The target is the sulfur carrier protein ThiS from Veillonella.

Target sequence: MEIIVNGESKLVVSNQLSVILDALGYTGKRFVVELNGVIISKETYTTTVLTAADRLEIVSFVGGG

Starting binder: SAELAEIRRLVRELKELIREAERLAGEEPLPRPVRIARAYVALIEQSEDLEENADYIILTLRNQIRDVRRAIEEQKARKAAQ

All structures and outcomes here come from computer prediction, and none has been measured in an experiment.

The first design changes binder Tyr56 to Phe, and predicted binding is essentially unchanged. In the binder's third helix, the tyrosine lies against target Phe61, Val62 and Gly65 and hydrogen bonds to the backbone of Gly63. Phenylalanine loses that bond but touches Phe61, Val62 and Gly63, so the hydroxyl appears dispensable. The starting binder remains the parent, the best design so far and the one that receives the next changes.

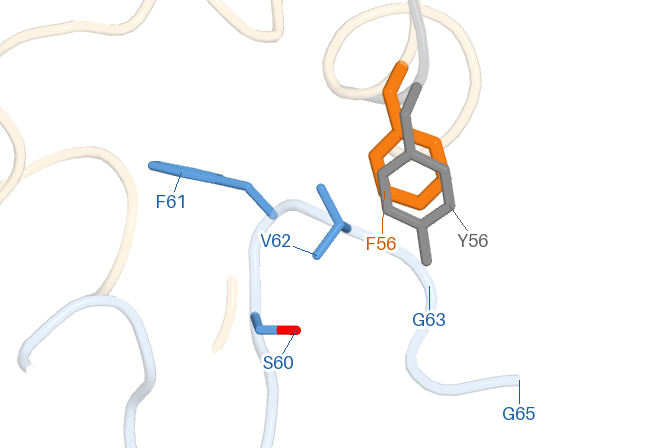
Binder Tyr56 to Phe, with the old side chain in gray, the new one in orange, and target residues including Phe61, Val62 and Gly63 in blue. Only one of the repeated predictions is pictured each time, with dashes for its possible hydrogen bonds; some don't hold up in repeat predictions, and the text doesn't count them.

Changing Arg35 to Lys and Glu52 to Gln is predicted to weaken binding greatly. In the parent, Arg35 on the second helix forms a salt bridge with target Glu34, and Glu52 on the third forms one with target Arg30. Lysine shortens the first side chain and glutamine neutralizes the second, so both pairings may suffer, but the modelled complex is too uncertain to tell. Neither change is kept.

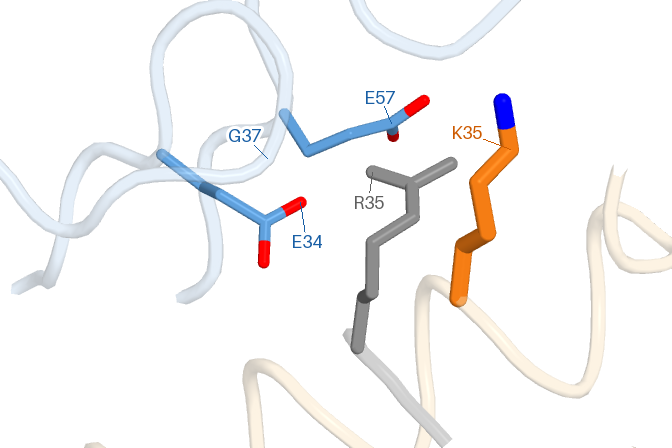
Arg35 to Lys, beside target Glu34, Gly37 and Glu57.

The design with Gln46 to Met and Tyr56 to Gln is a better predicted binder and becomes the parent. Gln46, in the second helix, hydrogen bonds to the backbone of target Phe31, whereas methionine only grazes target Val32 and Lys42. Gln56 retains just one of the tyrosine's partners, target Val62. These reduced contacts do not explain the gain, and neither change can be credited alone.

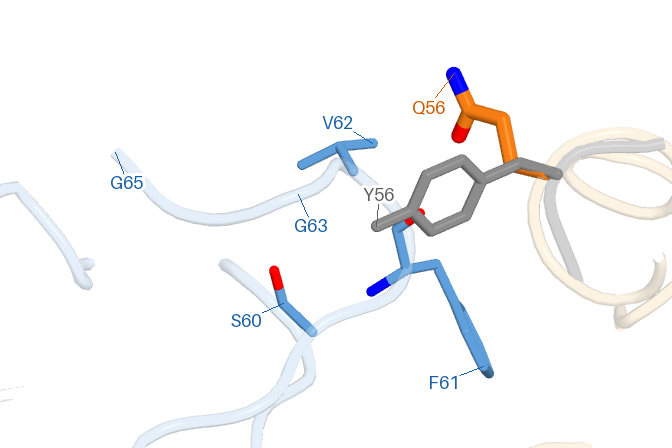
Tyr56 to Gln, near target Phe61, Val62, Gly63 and Gly65.

With Arg35 to Lys and Leu43 to Val, the design is predicted to bind far more weakly, and the parent stays. Leu43 sits on the second helix at the heart of the interface, touching target Arg30, Phe31, Val32, Val59, Ser60 and Phe61. The shorter valine might leave a cavity, while lysine might disturb the salt bridges from Arg35 to target Glu34 and Glu57. No reliable complex emerges to distinguish these possibilities.

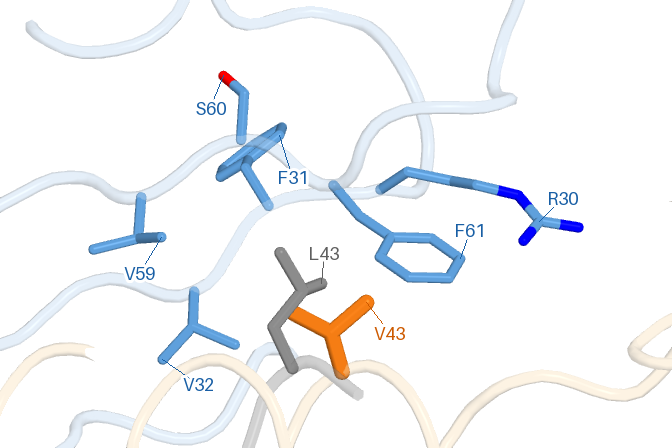
Leu43 to Val, among target Arg30 through Val32 and Val59 through Phe61.

Ala39 to Leu leaves predicted binding about where it was. This second-helix alanine touches target Val59, and leucine extends to Val32, Glu34, Ile39 and Glu57 as well. However, binder Arg38 loses its salt bridge to target Glu34 and its hydrogen bond to the Gly37 backbone, while binder Thr60 replaces Ser47 against target Phe61. Gains and losses may cancel, and the alanine is retained.

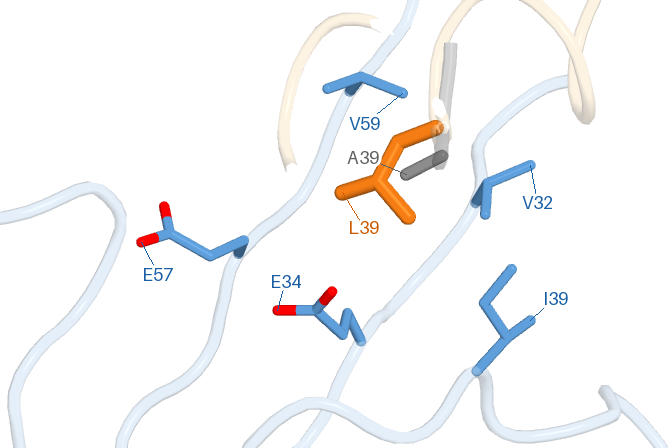
Ala39 to Leu, with target Val32, Glu34, Ile39, Glu57 and Val59.

Ala42 to Val is predicted to strengthen binding and is carried forward. From the second helix, alanine scarcely reaches target Val32 and Ile39, whereas valine rests against Val32. A modestly larger nonpolar side chain probably fills spare room over this hydrophobic part of the target strand.

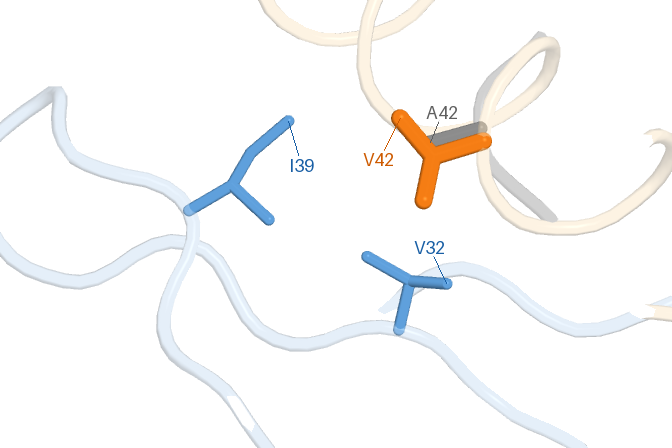
Ala42 to Val, next to target Val32 and Ile39.

Combining Arg35 to Tyr with Asp49 to Trp gives a much poorer predicted binder, which is set aside. Tyrosine touches target Glu34 and Gly37 but cannot reproduce the arginine's salt bridges. In a binder loop, Trp49 trades the aspartate's salt bridge with target Arg30 for packing against Arg30 and Phe61. Binder Ser47 and Leu50 leave Phe61 as Thr60 joins it. The added aromatic surface seemingly fails to repay the lost charge pairs.

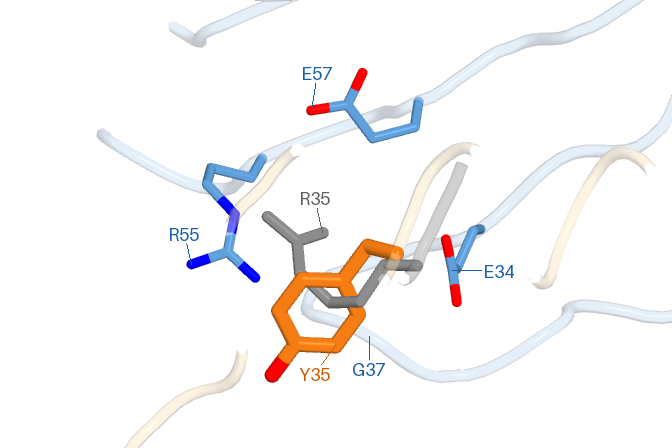
Arg35 to Tyr, with target Glu34, Gly37, Arg55 and Glu57.

Leu43 to Phe together with Ile44 to Val is predicted to weaken binding sharply, so both are discarded. The design has no dependable placement on the target. A rigid ring may crowd the site that Leu43 fills, and valine may thin the contact between neighboring Ile44 and target Phe61, but either could be responsible.

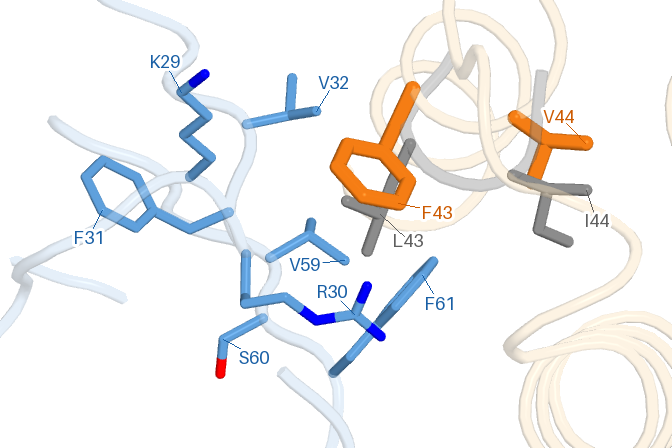
Leu43 to Phe and Ile44 to Val, with target residues including Phe31, Val32, Val59 and Phe61.

The next design, Val42 to Pro with Glu52 to Lys, is predicted to bind much more weakly and is dropped. Its bound arrangement is uncertain, though chemistry suggests two problems. Proline lacks the backbone hydrogen that a helix needs and could distort the segment facing target Val32. Lysine puts a positive charge where glutamate pairs with target Arg30.

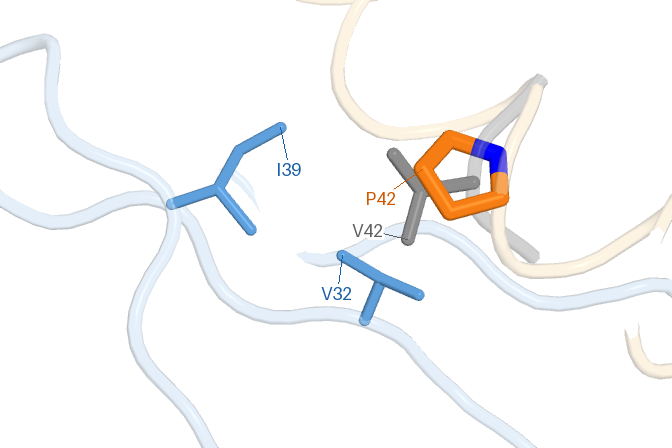
Val42 to Pro, overlaid on the parent's pose beside target Val32 and Ile39.

Changing Pro29 to Glu and Asn53 to Ile yields a design predicted to bind more tightly, which becomes the parent. Pro29, in a binder loop, has no stable target contact, while glutamate forms a salt bridge with target Arg55. In the third helix, Ile53 keeps the asparagine's contact with target Phe61 and offers the ring a more hydrophobic surface. Either change could supply the gain.

Other binder contacts shift too. Gln56 hydrogen bonds to the backbone of target Val62, and Thr60 meets Phe61 as Ser47 and Leu50 withdraw. Binder Arg35 loses its bridge to target Glu57 and lies near the similarly charged target Arg55.

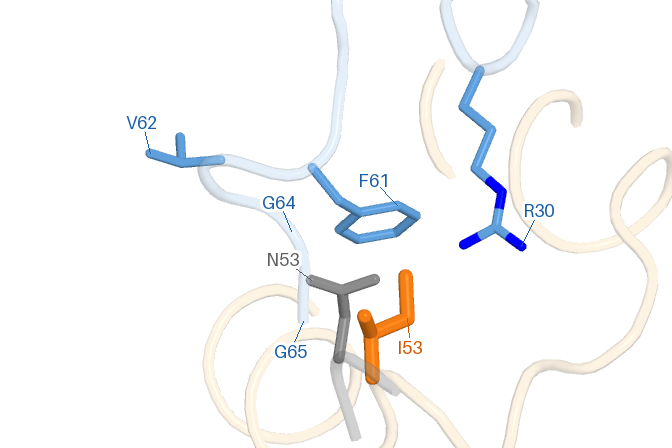
Asn53 to Ile, with target residues including Arg30, Phe61 and Val62.

Arg35 to Lys, now alone, makes a far poorer predicted binder and is not adopted. Arginine both packs against target Glu34 and pairs with its charge, while lysine hardly reaches it. Binder Ala39 gains contact with Glu34, but the bridge from binder Glu29 to target Arg55 disappears. Positive charge is apparently insufficient here without arginine's length and broad guanidinium group.

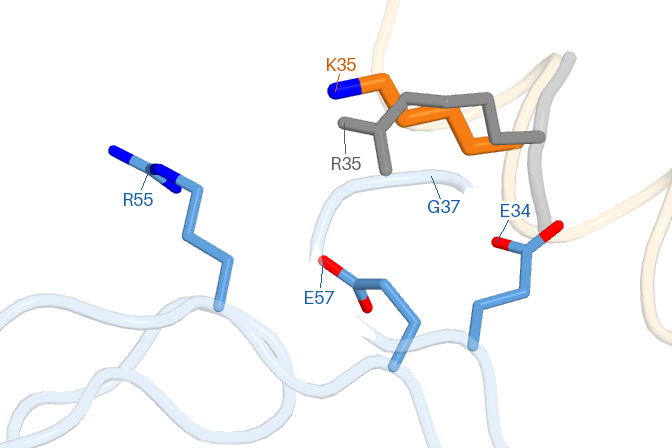
Arg35 to Lys, shown with target Glu34, Gly37, Arg55 and Glu57.

Tyr40 to Gly is predicted to weaken binding greatly, and the parent stands. The ring on the second helix covers target Val59 and Phe61, whereas glycine only brushes Val59. New contacts from binder Arg32, Arg35 and Asp49, to target Asn6, Glu57 and Arg30 respectively, do not compensate. Lost hydrophobic packing is a likely cause, and glycine may also loosen the helix.

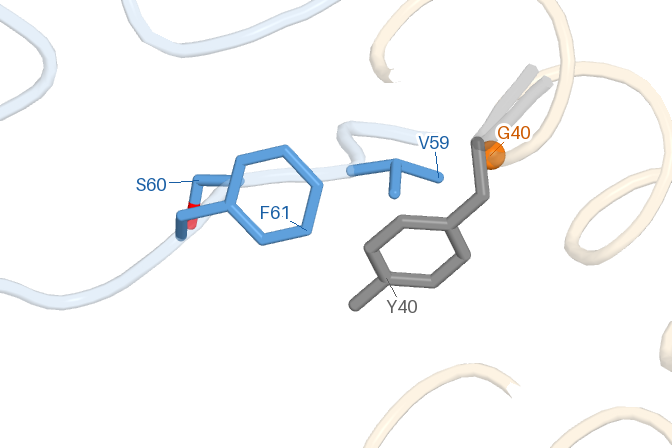
Tyr40 to Gly, opposite target Val59, Ser60 and Phe61.

A design carrying Arg35 to Gln and Val42 to Phe is predicted to bind far more weakly and goes no further. Neutral glutamine loses the salt bridge and merely skims target Glu34 and Gly37. Phe42 reaches target Ile39 as well as Val32, and binder Ala39 meets Glu34. Given the lysine result, losing arginine is a plausible cause, though the larger ring may contribute.

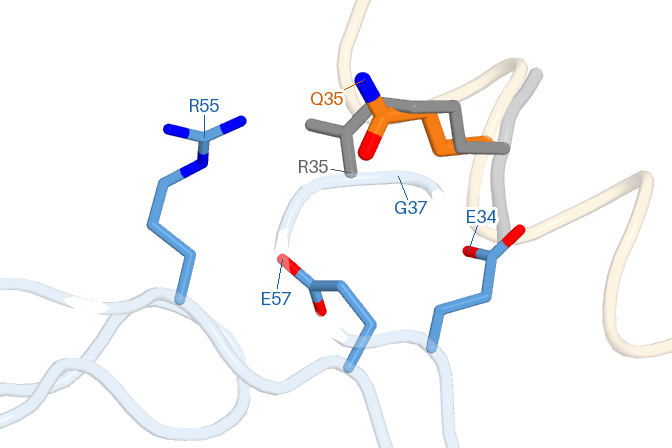
Arg35 to Gln, near target Glu34, Gly37, Arg55 and Glu57.

Arg35 to Tyr by itself is predicted to weaken binding, so arginine stays. Tyrosine forfeits the salt bridge but lies against target Glu34 and Gly37, and binder Ile36 gains contact with target Glu57. This packing may explain why it costs less than lysine, normally the more conservative replacement.

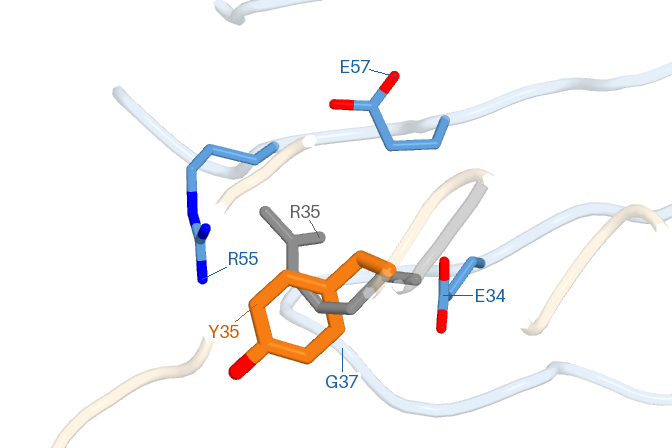
Arg35 to Tyr, beside target Glu34, Gly37, Arg55 and Glu57.

Arg32 to Lys plus Ile57 to Val produces a much poorer predicted binder, and neither is kept. On the second helix, Arg32 hydrogen bonds to the backbone of target Asn6 and makes both a packing contact and a salt bridge with target Glu57. Lysine preserves only the bridge, although binder Ile36 now touches Glu57. On the third helix, Val57 still meets target Phe61 with a smaller side chain. The lost arginine contacts may matter, but the two effects cannot be separated.

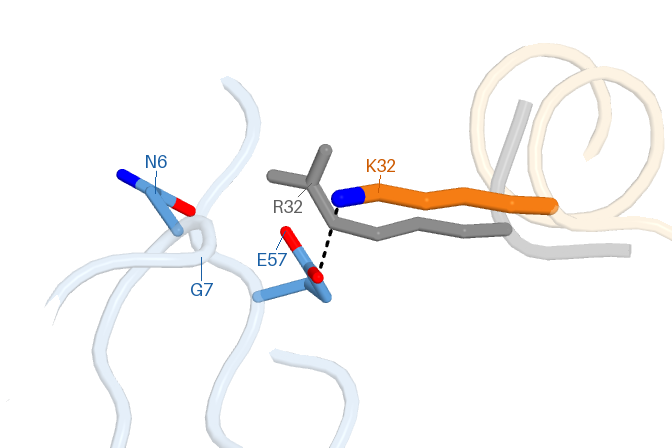
Arg32 to Lys, with target Asn6, Gly7 and Glu57.

With Tyr40 to Asp and Gln56 to Ile, the design is predicted to bind much more weakly and is rejected. No trustworthy complex is available to inspect. Aspartate would place a charge against hydrophobic target Val59 and Phe61, and isoleucine has no polar group to replace glutamine's bond with the target Val62 backbone. Either could be costly.

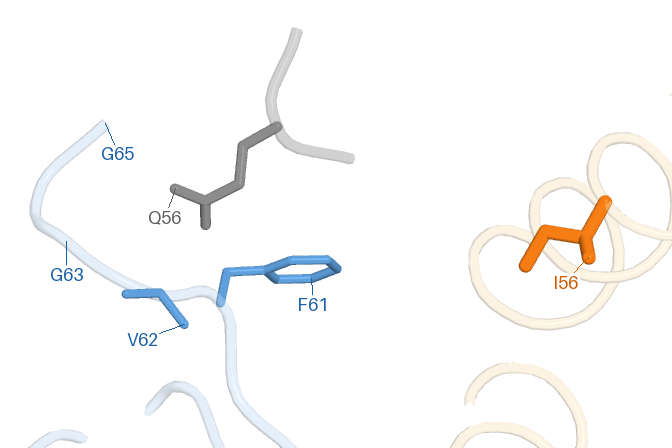
Gln56 to Ile, overlaid on the parent's pose near target Phe61, Val62, Gly63 and Gly65.

Arg32 to Asp with Ala39 to Met is predicted to weaken binding, leaving the parent in place. Aspartate loses the arginine's hold on target Asn6 and Glu57 and may be repelled by the latter. Methionine spreads beyond target Val59 to residues including Val32, Glu34, Ile39 and Glu57. Meanwhile, binder Glu29 and Arg38 lose their salt bridges, and Arg35 stops packing against target Glu34. As with leucine, bulk at position 39 may displace useful polar contacts.

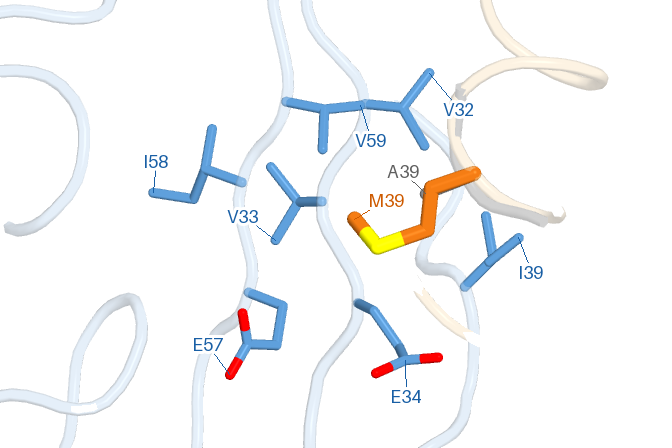
Ala39 to Met, with target Val32 through Glu34, Ile39, and Glu57 through Val59.

The best design overall carries Pro29 to Glu, Ala42 to Val, Gln46 to Met, Asn53 to Ile and Tyr56 to Gln. Its interface is modelled with confidence, and it is predicted to bind far more tightly than the starting binder.

Final binder: SAELAEIRRLVRELKELIREAERLAGEEELPRPVRIARAYVVLIEMSEDLEEIADQIILTLRNQIRDVRRAIEEQKARKAAQ

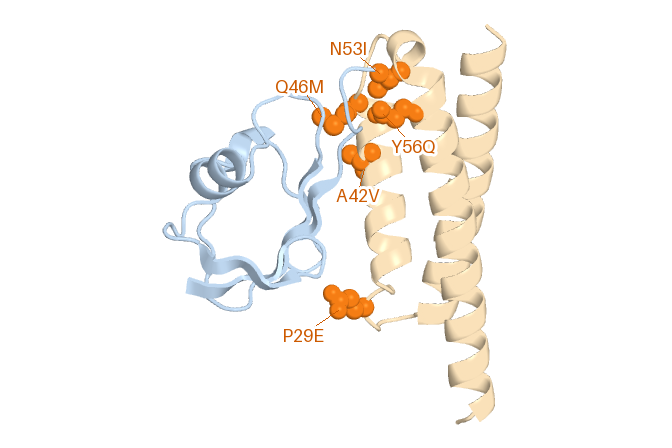
The final complex, with the target in pale blue, the binder in pale orange, and side chains that differ from the start as orange spheres.

Against this target, the predictions favor hydrophobic coverage of Val32, Val59 and Phe61. The binder supplies it through a central Leu43, an aromatic Tyr40 and a compact Val42, with Ile44, Ile53, Ile57 and Thr60 around the target's Phe61 ring. Single changes support Tyr40 and Val42, whereas Glu29, Met46, Ile53 and Gln56 are favored only as members of pairs. Alanine suffices at binder position 39.

Beside this patch, the predictions favor complementary charges: binder Arg35 and Arg38 facing target Glu34, Arg32 facing target Glu57, and Glu29 facing target Arg55. The case for arginine is clearest at position 35, where even lysine is a poor substitute. The predictions argue against replacing that arginine or stripping the ring from position 40 and, less directly, against resizing Leu43, replacing Arg32 or putting proline in the second helix.